The surface that this binder covers is a largely helical stretch of a MarR family DNA-binding transcriptional regulator from Hyphomicrobiales. One target helix displays proline, leucine and alanine side chains among glutamates and a glutamine. Beyond a short loop, the next presents another proline, a serine and a pair of aspartates.

Target sequence: MNRLDLLGFMPFRLNRLATEFSNALAADYARFGIDIPEWRVLATLGMHDAPRSANYVVRCTRTHKSRISRAVGQLAALGFVERLESGDDRREIMLQLTPRGREVYEELLPLLLAREQTLLSCLSPAQASALDDILLTLERSLDLVSHKNRAG

Starting minibinder, 94 residues: GLRPMTEEDKRLLKFYLINIKFNANVLKEYFEKVKKGEAIKGYYRQMEQLYAILKFFHRKLREYEKNFGVKVPILKEVKELLKQYLEVMKAHNQ

Co-folded model of the target and the binder:
Amino acid sequence: MNRLDLLGFMPFRLNRLATEFSNALAADYARFGIDIPEWRVLATLGMHDAPRSANYVVRCTRTHKSRISRAVGQLAALGFVERLESGDDRREIMLQLTPRGREVYEELLPLLLAREQTLLSCLSPAQASALDDILLTLERSLDLVSHKNRAG
Amino acid sequence: GLRPMTEEDKRLLKFYLINIKFNANVLKEYFEKVKKGEAIKGYYRQMEQLYAILKFFHRKLREYEKNFGVKVPILKEVKELLKQYLEVMKAHNQ
Repeated sequence: MNRLDLLGFMPFRLNRLATEFSNALAADYARFGIDIPEWRVLATLGMHDAPRSANYVVRCTRTHKSRISRAVGQLAALGFVERLESGDDRREIMLQLTPRGREVYEELLPLLLAREQTLLSCLSPAQASALDDILLTLERSLDLVSHKNRAG
Repeated sequence: GLRPMTEEDKRLLKFYLINIKFNANVLKEYFEKVKKGEAIKGYYRQMEQLYAILKFFHRKLREYEKNFGVKVPILKEVKELLKQYLEVMKAHNQ
């Protein structure tokens, strides 16, 4: 009778790697008074020029809506995000970065990209490209928003 | 005017120097793949990210030269790498 080898079980492997990657990034965004949920909101809004709904942020990040709601509140208190009311749909709160929030995003983005390069430094260029292709395939299979099909 | 570096300034300088050197070397590796005709579509996305990273660290380290009087010799090489990236992408997009 086979036993589950936890260290070979892909969901466990991916979750543990994501935790280690997130821990490596923590110092970069902590300097601005934010943590992972706030960064996810900031980054989701920052990759677009137009306001986006909180539901879009939930869908992009796959982060529980209560955590997104709290993160939006924190970012608003810090002056990085503002809430806009939709003209015709009062149930959908639209979000955008303030000018200060845009500055924070633009300062953080290259730091986090540099951290990513360091974290992936054990991969050859070919391996890094293959990893991206594999992740895109999995994201499509799971109907996730990806860097190739985001609404924007 | 020059001002003394705090311990945090020294820590950030080391971080910036490590990262600019590392990412410059990675970008050169991609340039070699392009030169040999071995680049694939995903490599150009990676080079675009490296360009953004190197521009940022180049700017930060120039600020360190101005504010603290430190000398950062790699900045000349990185400036040339940034110019080379633009030439590589111009050729790719033709």

The binder meets the target with its first and second helices. Each variant below is made from the working design, the best so far, and compared with it. Mutations always refer to the binder. All structures and outcomes are predictions from a model, untested by experiment.

Asn23His, in helix 1, leaves computed binding about the same. Asparagine only grazes the target's Ala114 and Gln117, whereas histidine rests against both and hydrogen-bonds to the Ala114 backbone. The added contacts bring no clear benefit, so Asn23 stays.

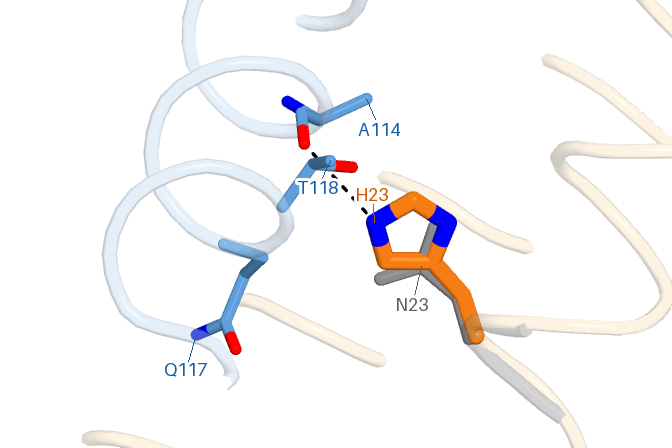
Asn23His beside target Ala114, Gln117 and Thr118, with the old side chain gray, the new one orange and target residues blue. Each close-up shows one of several predicted models, with close polar atoms joined by dashes; the description keeps to bonds found in a majority of the models.

Ile53Tyr, in helix 2, makes the design far less likely to bind, by the model. Isoleucine sits against the target's Leu113 and Ala114, while the tyrosine variant cannot be placed with confidence. The large ring probably does not fit this close-packed spot, and Ile53 is kept.

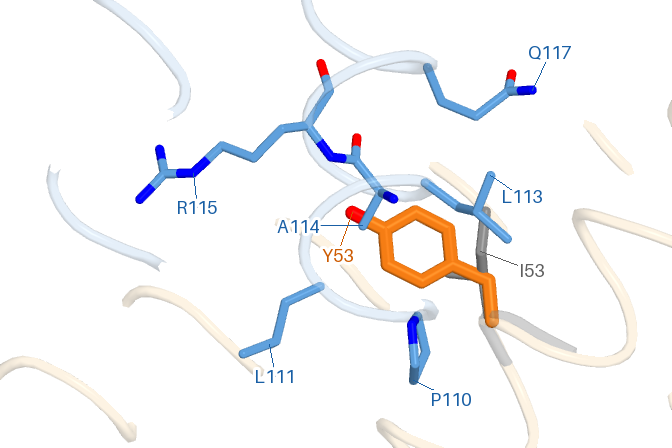
Ile53Tyr laid onto the earlier design's pose, with target residues including Leu113 and Ala114.

With Ala52Ile, one position earlier, computed binding goes up. Alanine hardly reaches the target's Pro110; isoleucine extends to the target's Leu113, presumably burying more nonpolar surface. Ile52 enters the working design.

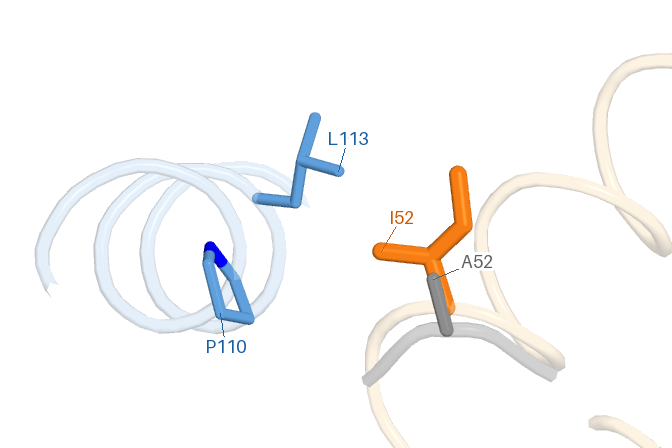
Ala52Ile beside target Pro110 and Leu113.

Asn25Lys + Val26Ile, both in helix 1, makes little difference to the modelled interface. Position 25 has no lasting target contact either way, and isoleucine at 26 only brushes the target's Gln117, as valine does. Neither is carried forward.

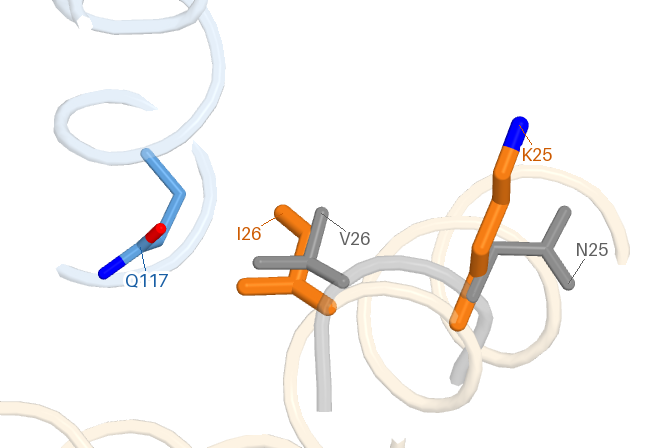
Asn25Lys + Val26Ile with target Gln117.

The modelled interface deteriorates with Tyr30Met + Leu50Gln. In helix 1, methionine gives up tyrosine's contact with the target's Pro125. In helix 2, glutamine hydrogen-bonds to the target's Gln117 where leucine packs against it. The binder's Phe22 and Tyr43 also lose contacts. Lost packing may outweigh new hydrogen bonding, but the mutations' effects cannot be separated, and both are dropped.

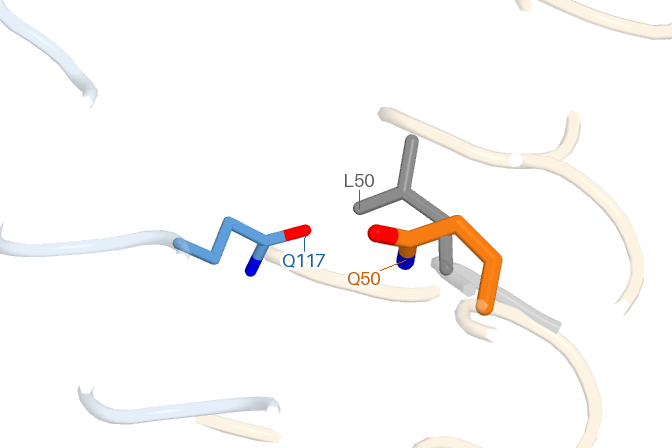
Leu50Gln beside target Gln117.

Gln49Lys, in helix 2, is more likely to bind, by the model. Glutamine scarcely meets the target's Leu113 and Glu116. Lysine lies along the leucine and forms a salt bridge with the glutamate, a natural match for a hydrocarbon stem with a positive tip. Elsewhere, binder Arg45 trades target His147 for a salt bridge with Asp132, and binder Lys41 is no longer near the like charge of target Lys148. Lys49 is adopted.

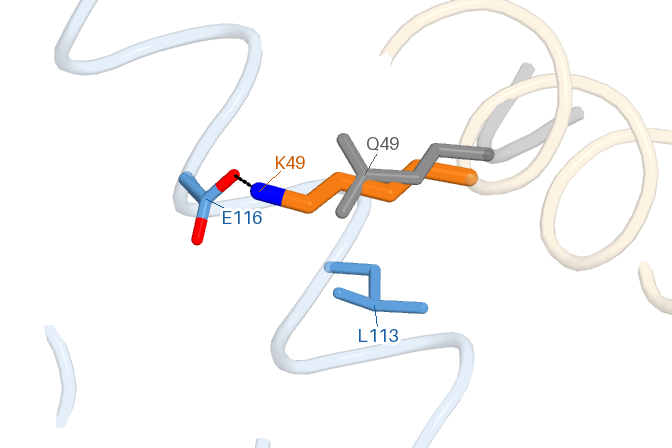
Gln49Lys with target Leu113 and Glu116.

Computed binding holds steady with Gly42Gln, near the start of helix 2. Glycine only skims the target's Ser129, while glutamine contacts Ser129 and Asp132 and hydrogen-bonds to Asp133. These contacts do not explain the flat result, and the working design is unchanged.

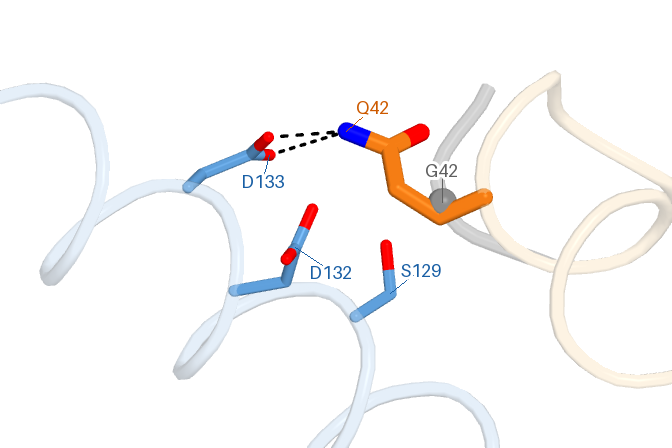
Gly42Gln beside target Ser129, Asp132 and Asp133.

Phe56Val, further along helix 2, sends computed binding sharply down. The ring spans the target's Glu107, Pro110 and Leu111, but valine reaches only Pro110. It appears too small to cover this patch, so Phe56 remains.

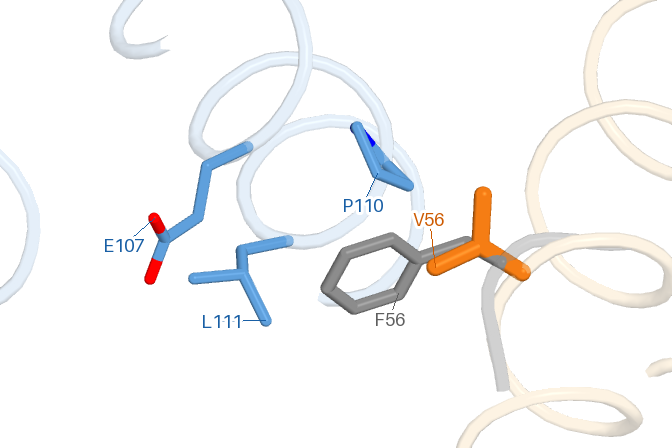
Phe56Val with target Glu107, Pro110 and Leu111.

With Lys33Leu + Gly42Gln, the modelled interface improves. Lys33, in helix 1, has no stable target contact, whereas leucine settles against the nonpolar ring of the target's Pro125. Gln42 again meets target Ser129 and hydrogen-bonds to Asp133. Since Gly42Gln alone changes little, the gain probably comes from Leu33, by itself or together with Gln42. Both are carried forward.

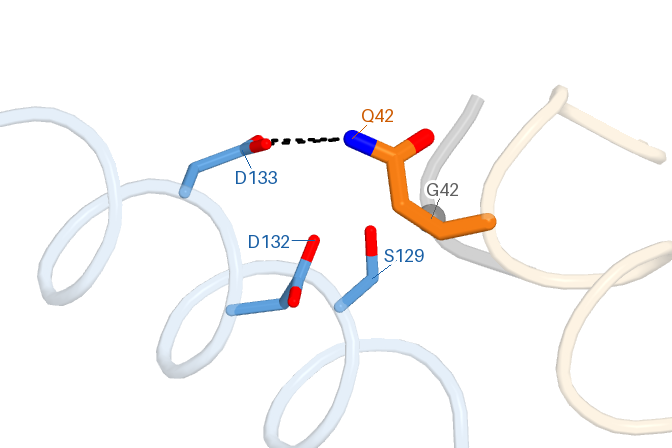
The Gly42Gln mutation of this pair, with target Ser129, Asp132 and Asp133.

Phe56Lys is much less likely to bind, by the model. Lysine keeps contact with the target's Glu107 and Pro110 and adds a salt bridge to the glutamate, but like valine it loses target Leu111. Charge pairing seems a poor substitute for the ring's broad nonpolar face. The phenylalanine stays.

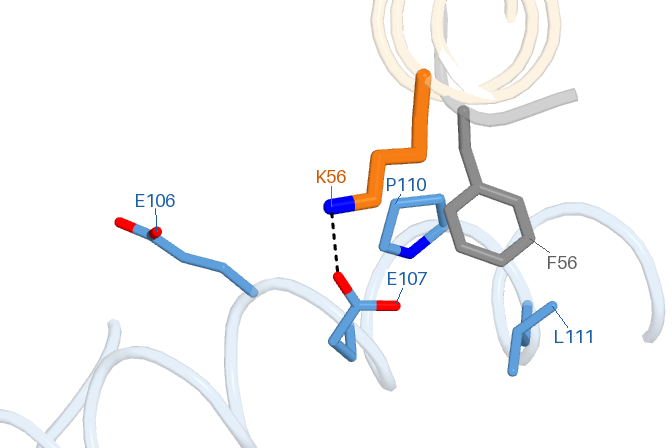
Phe56Lys among target Glu106, Glu107, Pro110 and Leu111.

Lys41Glu, at the start of helix 2, leaves computed binding essentially level. Neither side chain holds a target contact here, which may be why reversing the charge matters so little. Lys41 is retained.

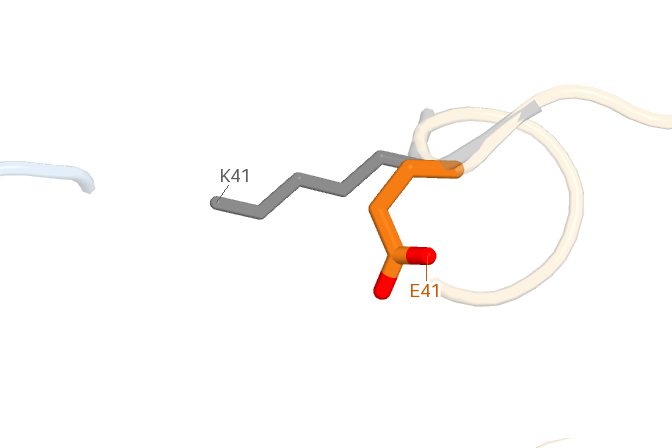
Lys41Glu, with no target residue close enough to draw.

Leu12Lys, in helix 1, is about as likely to bind as the working design, by the model. Neither leucine nor lysine engages the target consistently, and the mutation is set aside.

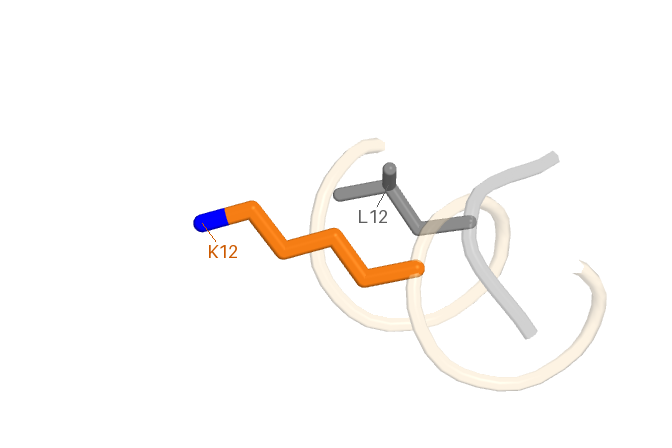
Leu12Lys, with no target residue in drawing range.

Asn23Val + Ile52Val makes the modelled interface deteriorate greatly. Val23 loses asparagine's faint contact with the target's Gln117. Ile52 by now lies against target Pro110 and Leu113, while the shorter valine only grazes Leu113; binder Gln42 also slips off target Ser129. Reduced packing at 52 would fit the earlier gain over alanine, but Val23 may share the responsibility. Neither is kept.

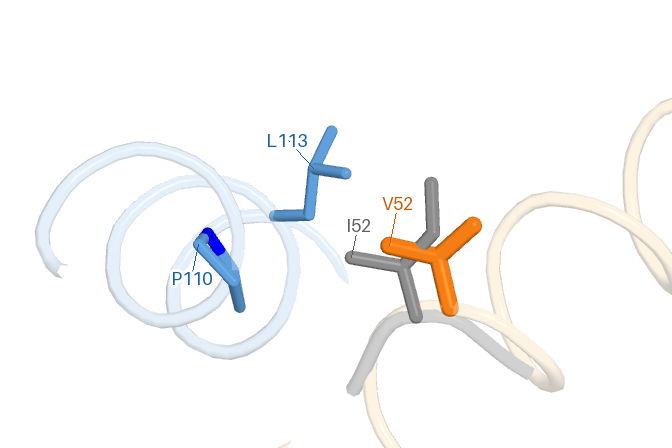
Ile52Val beside target Pro110 and Leu113.

Asn67Asp, late in helix 2, has no appreciable effect on computed binding. It adds a negative charge where neither residue makes a persistent target contact. Asn67 stays.

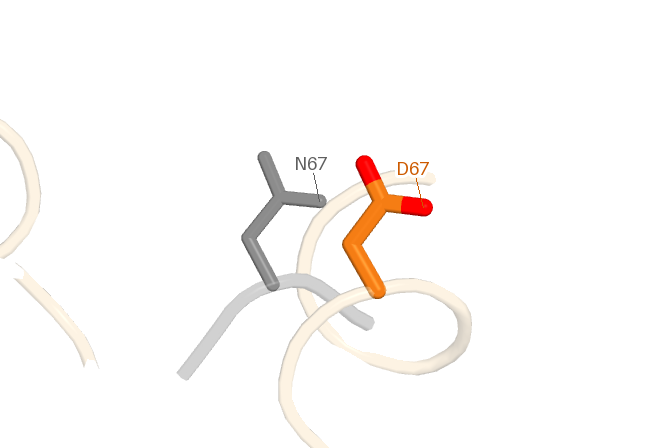
Asn67Asp, with no target residue near enough to show.

With Gln42Asn, the modelled interface is about as good as before. The shorter amide still touches the target's Ser129 and moves its hydrogen bond from Asp133 to Asp132, while binder Tyr43 loses target Ala126. Either aspartate seems an acceptable partner, and Gln42 remains.

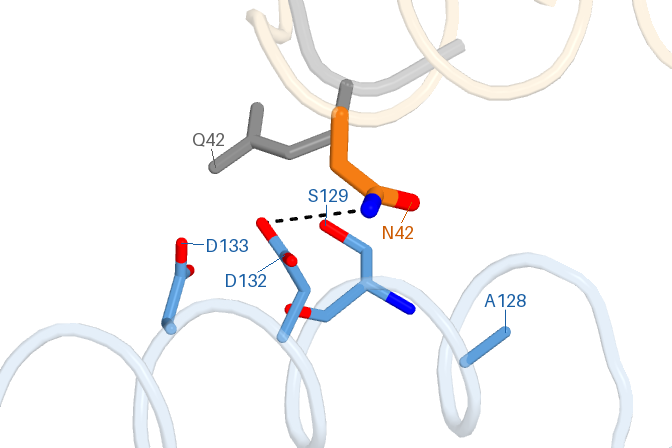
Gln42Asn with target Ala128, Ser129, Asp132 and Asp133.

Tyr43Ser, in helix 2, takes computed binding up. Tyrosine lies across the target's Pro125, Ala126 and Ser129; serine instead hydrogen-bonds to Ser129. Binder Leu33, Ile40 and Gln42 gain contacts with target Ala126, Ser129 and Asp132, respectively, suggesting that removing the ring lets its neighbours sit closer. Ser43 joins the working design.

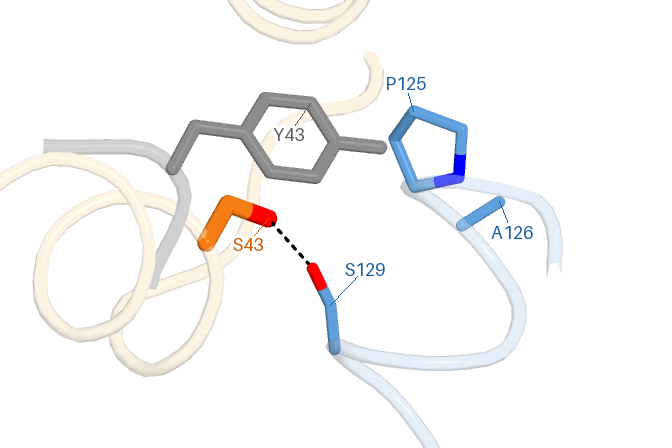
Tyr43Ser beside target Pro125, Ala126 and Ser129.

Leu50Ser is far less likely to bind, by the model. Serine hardly reaches the target's Gln117, against which leucine rests. Binder Asn23 gains a hydrogen bond to Gln117, but Phe22 loses target Ser121, and Glu29 and Tyr30 lose target Pro125. Helix 1 also sheds contacts in the variant containing Leu50Gln, so leucine may help seat both helices. Leu50 is kept.

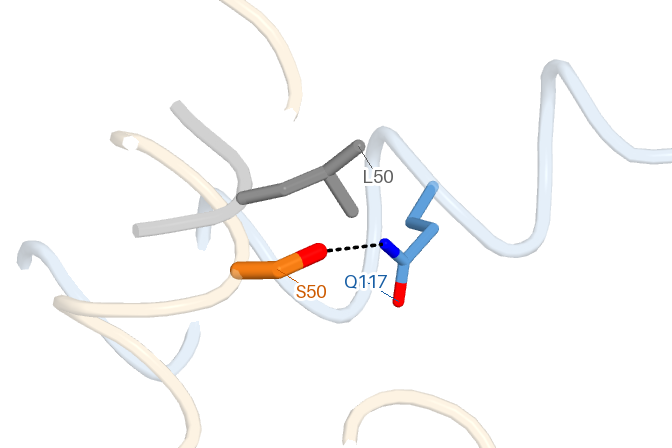
Leu50Ser beside target Gln117.

Ile74Val, in helix 3, leaves computed binding where it is. The side chain is trimmed by a carbon, with no sustained target contact before or after, and the mutation is not adopted.

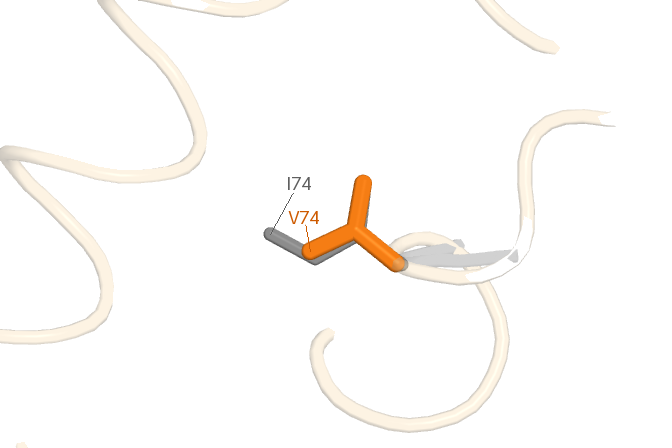
Ile74Val, with no target residue close enough to appear.

The best design of the series carries Lys33Leu + Gly42Gln + Tyr43Ser + Gln49Lys + Ala52Ile. By the model, it is far more likely to bind than the starting design, and its interface is predicted with confidence.

Final sequence: GLRPMTEEDKRLLKFYLINIKFNANVLKEYFELVKKGEAIKQSYRQMEKLYIILKFFHRKLREYEKNFGVKVPILKEVKELLKQYLEVMKAHNQ

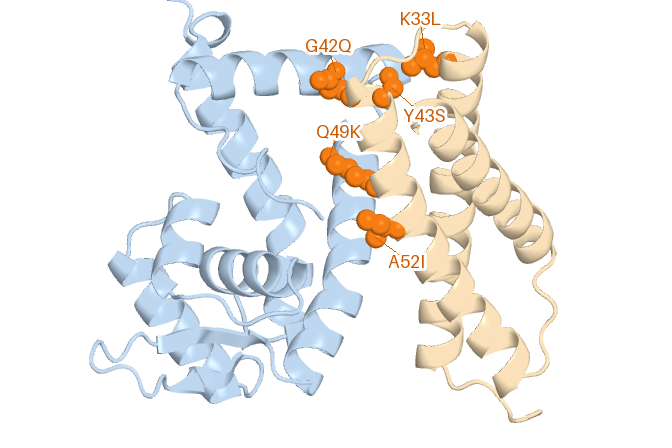
The final complex, with the target pale blue, the binder pale orange and side chains that differ from the start as orange spheres.

For this target, the predictions favor closely fitted nonpolar side chains over its Pro110, Leu111, Leu113 and Ala114. The binder supplies isoleucines at 52 and 53 and phenylalanine at 56, supported by Phe15 and Phe57, which are not varied here. Leucine is favored at 50, against target Gln117, and probably at 33, against target Pro125 alongside binder Tyr30.

Around that packing, the predictions favor complementary polar groups: lysine at 49 for target Glu116, a small serine at 43 for target Ser129, and either amide at 42 for the target's aspartates. Binder Arg45 and Lys60, also unvaried, form modelled salt bridges with target Asp132 and Glu107. The mutations tried at 12, 25, 26, 41, 67 and 74 offer little. The changes to avoid, by the model, are a bulky ring at 53, a small or charged residue at 56 and a small polar one at 50, along with the pairs Tyr30Met + Leu50Gln and Asn23Val + Ile52Val.